The target is a bacterial addiction module toxin of the HicA family.

Target sequence: MPKLPTYKGQEVLQLLLKNGFYIHHQRGSHARLFHKQRSELRVTIPIHNKDLPERTLRYILKQADISEDEFRDLLGK

Starting nanobody, numbered sequentially along the chain: QLQLVESGGGLVQAGGSMRLSCAASRNIRLFVVGWHRQAPGKQRELVAKIVVVNLEYADSVKGRFTISRDNTKNTVYLQMNSLKVEDTAVYYCAAKDRKTGEDYWGQGTQVTVSS

A model of the two together, with the target as the first chain:
Amino acid sequence: MPKLPTYKGQEVLQLLLKNGFYIHHQRGSHARLFHKQRSELRVTIPIHNKDLPERTLRYILKQADISEDEFRDLLGK
Amino acid sequence: QLQLVESGGGLVQAGGSMRLSCAASRNIRLFVVGWHRQAPGKQRELVAKIVVVNLEYADSVKGRFTISRDNTKNTVYLQMNSLKVEDTAVYYCAAKDRKTGEDYWGQGTQVTVSS
Repeated sequence: MPKLPTYKGQEVLQLLLKNGFYIHHQRGSHARLFHKQRSELRVTIPIHNKDLPERTLRYILKQADISEDEFRDLLGK
Repeated sequence: QLQLVESGGGLVQAGGSMRLSCAASRNIRLFVVGWHRQAPGKQRELVAKIVVVNLEYADSVKGRFTISRDNTKNTVYLQMNSLKVEDTAVYYCAAKDRKTGEDYWGQGTQVTVSS
């Protein structure tokens, strides 16, 4: 089973912003992201410089409709 | 190997709507998936594709066609609204392997828009 590396919330945020998402609003330590073309996609992400728990990362990727393999590919570019 | 099977084509009046489906034999997230079309006497052209989470459309179909996918069913859809006679073509489901670049094509489904 491939294991996701650890990533900080800010790193994942930047990757999403490069892939069609934008910050709709912030509330406290979390940002709410919408997608420019996919209005059904709504992602909530912690905006801190700490490692995300693996479960939280998987949930964020599910909300963004990005598979773990796609996420790895985007990072390797 | 990837098998792609289109369905949903047929005859429709101008201004009407139609939805095409493409069932894939493997996980579609491994591929860049999309739809192409070929009208009689014309070259095959890209209609729409999904790259990770982003959607790309030909200018001629923007605002009228919507590409989507259901990852649990390994199925890609093309919703076609406000159809025009010029949309008449054979529509092909296409996939490009993200790792190898290999292209896969369905057999195509005819869409005919009558005035």

All structures and effects on binding described here are computed, and would need experiments to confirm them.

The first trial mutates the nanobody's asparagine 54 to histidine, in CDR2, and the design ranks worse. Asn54 hydrogen bonds to the target's His35, whereas the histidine gives up that bond and rests against the target's Asn19. The new contact apparently does not repay the loss.

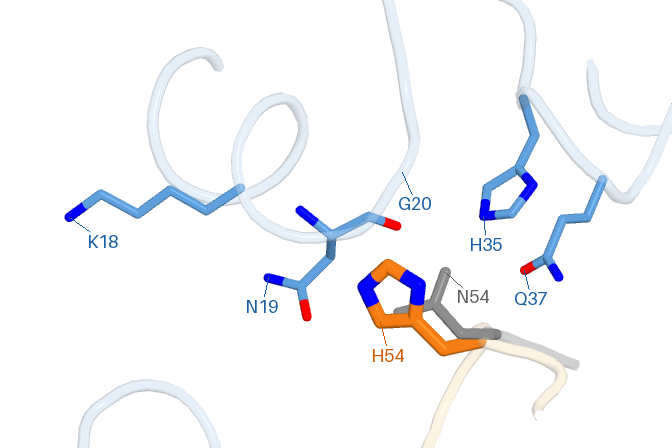
Asparagine 54 to histidine, with the old side chain in gray, the new one in orange, and target residues including Asn19 and His35 in blue. Throughout, dashed lines are the polar contacts of just the one model drawn; the discussion ignores those that don't recur across predictions.

Trial 2 changes asparagine 54 to leucine, and predicted affinity is higher. Leucine also trades the hydrogen bond for packing on the target's Asn19, but now its neighbor Val53 adjusts. That residue gains a backbone hydrogen bond to the target's His35 and contact with Asp65, while losing Phe21 and its backbone bond to Arg38. Since histidine reaches Asn19 too, the benefit may lie in leucine's nonpolar character or in this resettling of the loop. The Leu54 variant becomes the working design.

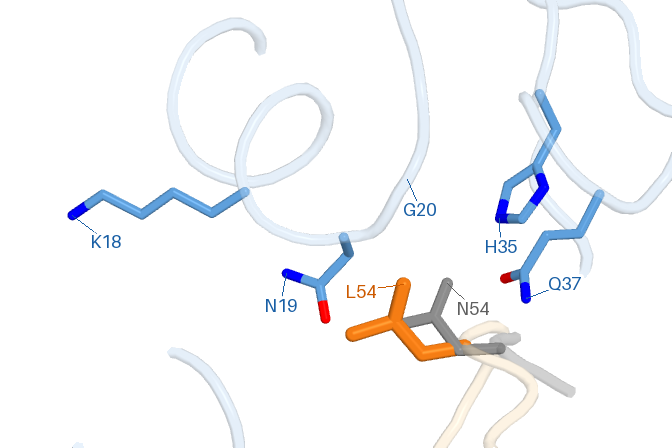
Asparagine 54 to leucine, beside the target's Asn19, His35 and Gln37.

Trial 3 combines arginine 29 to leucine in CDR1 with leucine 55 to tyrosine in CDR2, and ranks far lower. In the working design, Arg29 forms salt bridges with the target's Asp65 and Glu70 and hydrogen bonds to the Asp65 backbone, while Leu55 lies against the target's Gln37 and Arg38. The variant cannot be placed reliably on the target. Leucine can make none of arginine's polar interactions, which is a plausible cause, though the tyrosine may contribute.

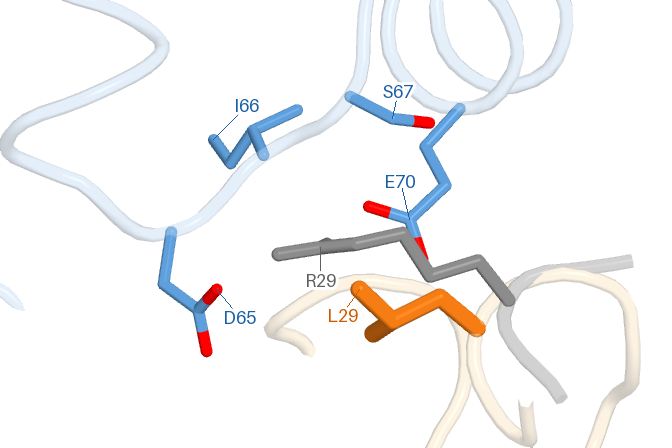
Arginine 29 to leucine, near the target's Asp65, Ser67 and Glu70.

In trial 4, arginine 29 to tryptophan and valine 53 to asparagine are together expected to reduce affinity greatly. No dependable model of the complex emerges, so we can reason only from the old contacts. Tryptophan removes a positive charge facing the target's Asp65 and Glu70, and asparagine puts a polar amide where valine packs against the target. Either could be costly.

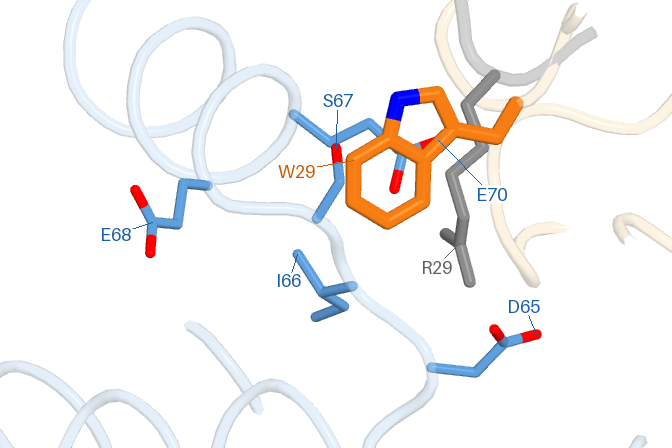
Arginine 29 to tryptophan, with the variant laid onto the earlier design's pose near the target's Asp65 and Glu70.

Trial 5 mutates valine 52 to isoleucine and valine 53 to isoleucine, both in CDR2, and the pair ranks better. Each side chain grows by one carbon and keeps its branching. Ile52 stays on the target's Glu70 and Leu74 but lets go of Ile66. Ile53 keeps the target's Asn19 and His35, backbone bond included, and exchanges Asp65 for Phe21, Leu41 and Ile66. Nearby, Leu55 loses contact with the target's Arg38. Fuller coverage of a hydrophobic patch is the likely explanation, although the mutations are not tested separately. Both join Leu54 in the working design.

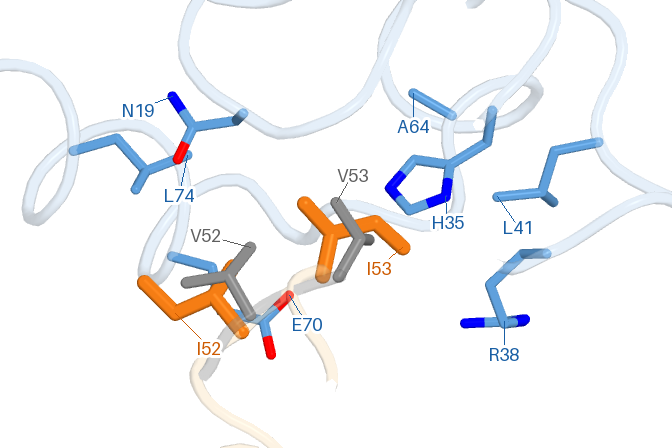
Valine 52 and valine 53 to isoleucine, among the target's His35, Leu41, Glu70 and Leu74.

Trial 6 returns leucine 54 to asparagine, and predicted affinity is lower. The asparagine still touches the target's Asn19 and even adds a hydrogen bond to it. An amide must shed water to make such a bond, so it may gain less here than leucine does by simply burying its surface.

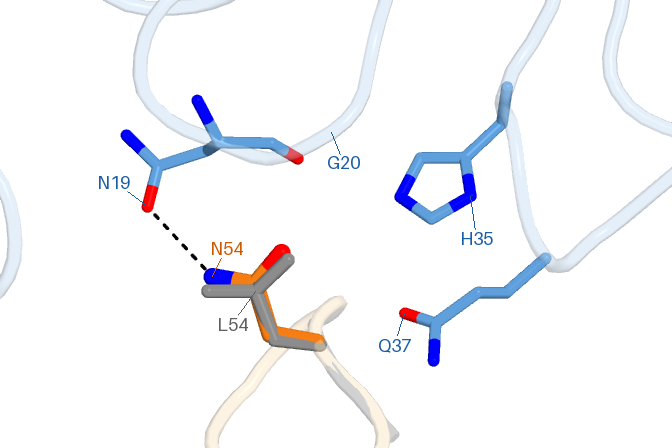
Leucine 54 to asparagine, next to the target's Asn19 and Gly20.

With arginine 98 to tyrosine, in CDR3, trial 7 ranks far worse. Arg98 forms salt bridges with the target's Asp69 and Asp73 and leans on Glu70, all on one acidic helix. The neutral tyrosine only grazes Asp73. As this is a single mutation, it is good evidence that the long, positively charged side chain matters in the modelled interface.

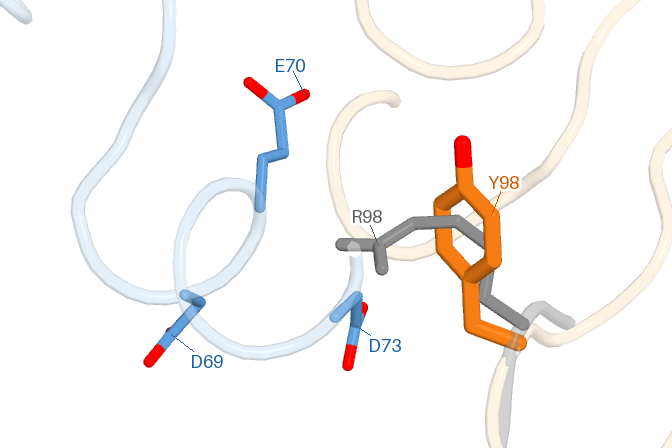
Arginine 98 to tyrosine, facing the target's Asp69, Glu70 and Asp73.

Trial 8, leucine 54 to aspartate, is expected to reduce affinity sharply. Packing on the target's Asn19 gives way to glancing contact with Asn19, Gly20, His35 and Gln37, and the nanobody's Ile53 loses its backbone bond to His35. A salt bridge gained between framework Arg69 and the target's Asp65 does not compensate. A carboxylate is expensive to strip of water, and probably unsettles the loop here.

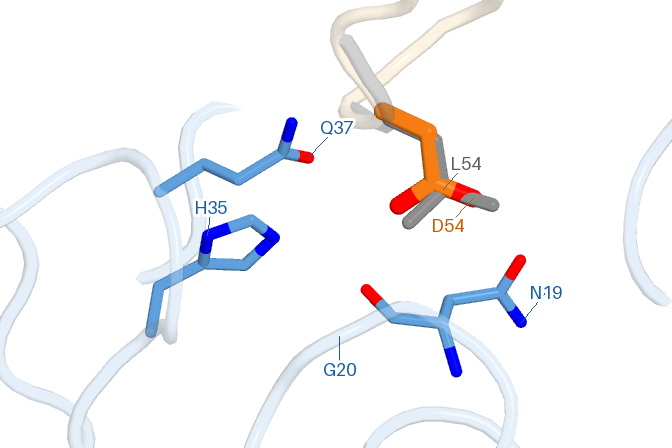
Leucine 54 to aspartate, with the target's Asn19, Gly20, His35 and Gln37.

Trial 9 pairs isoleucine 52 to phenylalanine with leucine 54 to serine, and ranks much lower. The variant's binding mode is uncertain, so its contacts cannot explain the result. The ring may be too bulky where Ile52 meets the target's Glu70 and Leu74, and a small, polar serine would be a poor substitute for leucine against Asn19.

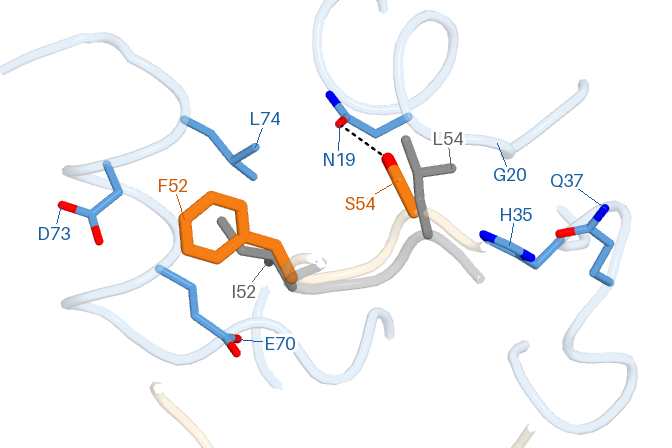
Isoleucine 52 to phenylalanine and leucine 54 to serine, near the target's Asn19, Glu70 and Leu74.

Isoleucine 53 to leucine and lysine 99 to glutamate come together in trial 10, where predicted affinity is far lower. In the working design, Lys99 of CDR3 forms salt bridges with the target's Asp69 and Asp73. The variant has no trustworthy placement, but a glutamate would presumably be repelled by those acids. Leucine's different branching could also spoil the fit around the target's Phe21 and Ile66.

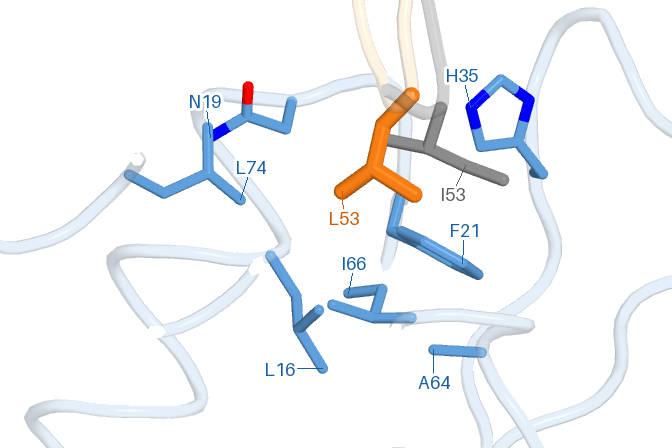
Isoleucine 53 to leucine, among the target's Phe21, His35 and Ile66.

Trial 11 changes leucine 54 to glutamine and lysine 99 to tyrosine, and the design ranks worse. Glutamine still packs against the target's Asn19, but tyrosine merely brushes Asp69 and Asp73, and the nanobody's Arg98 loses its salt bridge to Asp69. Framework Arg69 pairs with the target's Asp65, yet also comes close to the like charge of Arg38. Both the weaker CDR3 charge pairing and the added polarity at position 54 could contribute.

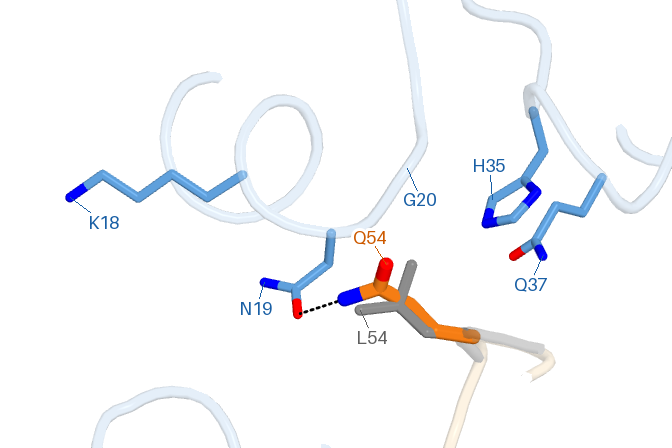
Leucine 54 to glutamine, beside the target's Lys18, Asn19 and Gly20.

In trial 12, isoleucine 52 to phenylalanine with leucine 54 to asparagine ranks far lower. The prediction does not settle on how this variant docks. Asparagine alone does less harm in trial 6, which suggests that phenylalanine adds a penalty, perhaps by crowding the target's helix at Glu70 and Leu74.

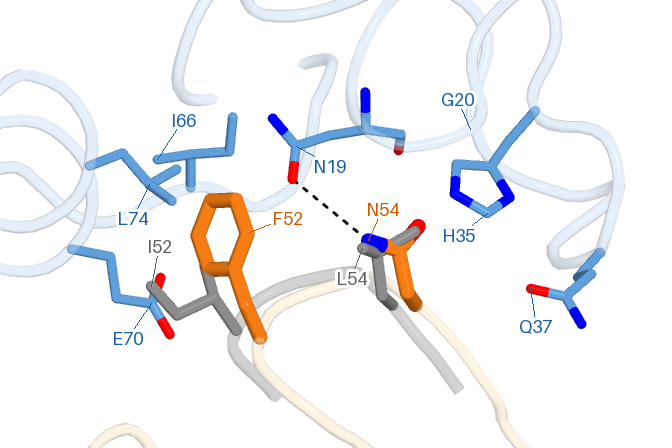
Isoleucine 52 to phenylalanine and leucine 54 to asparagine, with the target's Asn19, Ile66, Glu70 and Leu74.

Trial 13 mutates lysine 99 to histidine and leaves predicted affinity about the same. The salt bridges to the target's Asp69 and Asp73 are replaced by a hydrogen bond to Asp73. A polar contact seems sufficient here, possibly because the neighboring Arg98 already supplies positive charge. The working design keeps Lys99.

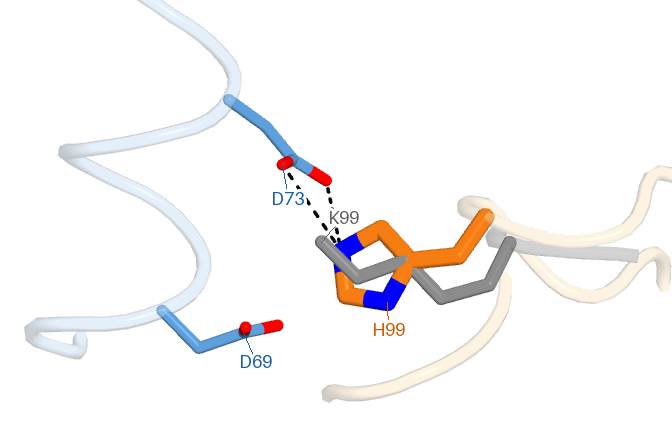
Lysine 99 to histidine, opposite the target's Asp69 and Asp73.

Trial 14 introduces isoleucine 53 to methionine and leucine 54 to serine, which are expected to reduce affinity substantially. There is no reliable structure from which to read new contacts. Flexible methionine may fill the patch at the target's Phe21, Leu41 and Ile66 less snugly than isoleucine, while serine removes most of the side chain that meets Asn19.

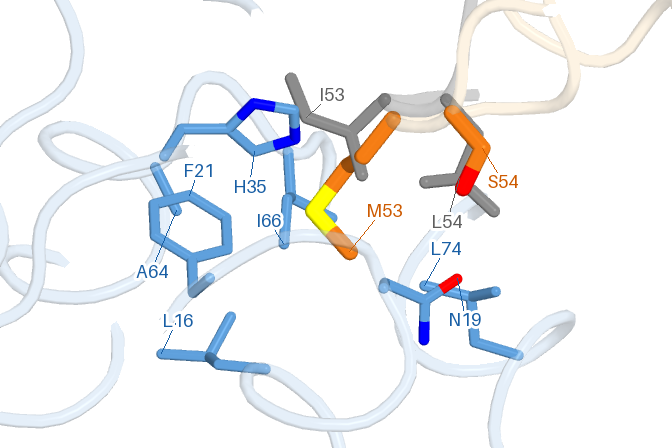
Isoleucine 53 to methionine and leucine 54 to serine, near the target's Asn19, Phe21 and Ile66.

Trial 15, isoleucine 53 to aspartate with arginine 98 to histidine, ranks much worse. The variant's position on the target is unresolved, but chemistry argues against both mutations. Aspartate would bring a charge into the hydrophobic patch, and histidine, short and mostly neutral, is unlikely to reproduce arginine's salt bridges to the target's Asp69 and Asp73.

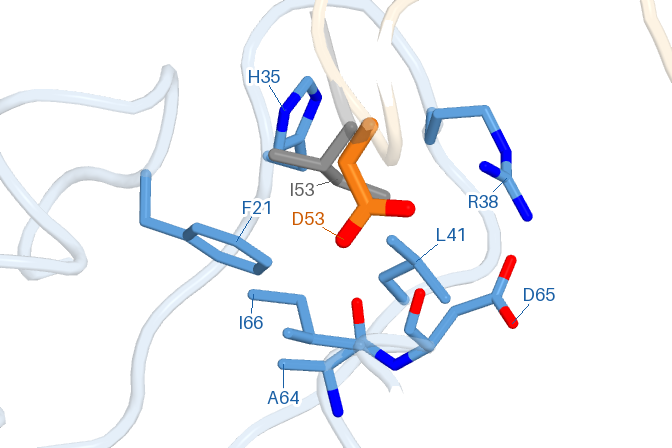
Isoleucine 53 to aspartate, with the variant overlaid on the earlier design's pose beside the target's Phe21, Leu41 and Ile66.

In trial 16, isoleucine 53 to tryptophan accompanies leucine 54 to glutamine, and predicted affinity is much lower. Again no convincing complex forms in the model. The indole may be too large for the space between the target's Phe21, His35 and Ile66, and glutamine makes position 54 polar, but their effects cannot be separated.

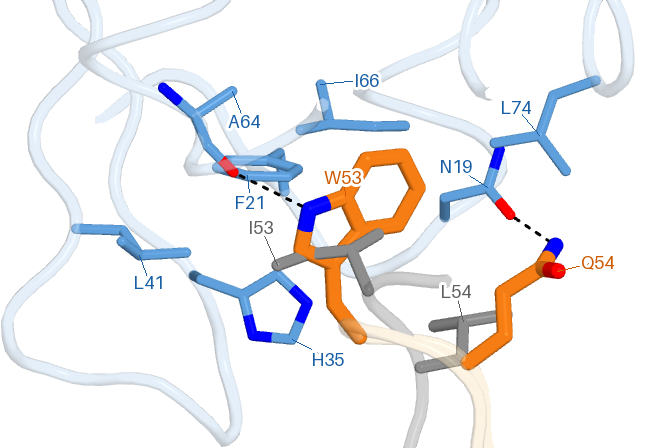
Isoleucine 53 to tryptophan and leucine 54 to glutamine, among the target's Asn19, Phe21, His35 and Ile66.

The best design overall is the working design from trial 5, carrying valine 52 to isoleucine, valine 53 to isoleucine and asparagine 54 to leucine. It ranks far better than the starting nanobody, and its interface is predicted with confidence.

Final sequence: QLQLVESGGGLVQAGGSMRLSCAASRNIRLFVVGWHRQAPGKQRELVAKIVIILLEYADSVKGRFTISRDNTKNTVYLQMNSLKVEDTAVYYCAAKDRKTGEDYWGQGTQVTVSS

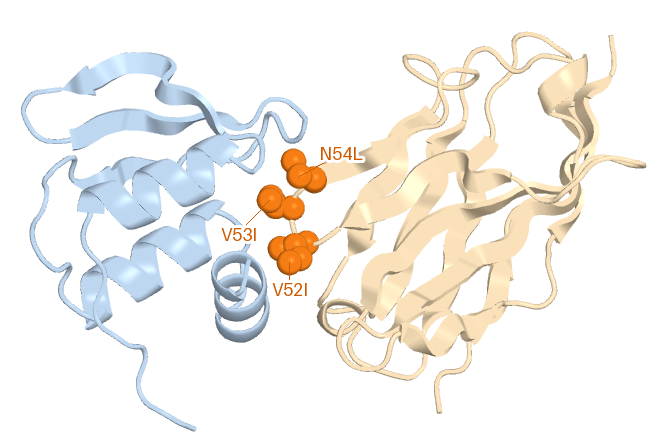
The whole final complex, with the target in pale blue, the nanobody in pale orange, and the side chains that differ from the start as orange spheres.

Against this target, the predictions favor medium-sized aliphatic side chains in CDR2. Ile52 lies on the target's Glu70 and Leu74, Ile53 fills the patch formed by its Phe21, Leu41 and Ile66, and Leu54 covers its Asn19. Backbone hydrogen bonds from Ile53 and Leu55 tie the loop to the target's His35 and Gln37. Polar replacements at position 54 are disfavored, aspartate especially. Large aromatics at 52 or 53, and the other replacements tried for Ile53, also look best avoided, though that evidence comes only from paired mutations.

Around this core, the predictions favor positive charge facing the target's acids. Arg98, against the target's Asp69 and Asp73, is the clearest case. Arg29, against its Asp65 and Glu70, appears worth keeping too, although it is never mutated alone, and framework Arg69 adds a salt bridge to Glu70. Position 99 accepts either lysine or a hydrogen-bonding histidine, whereas the paired variants with tyrosine or glutamate there rank lower.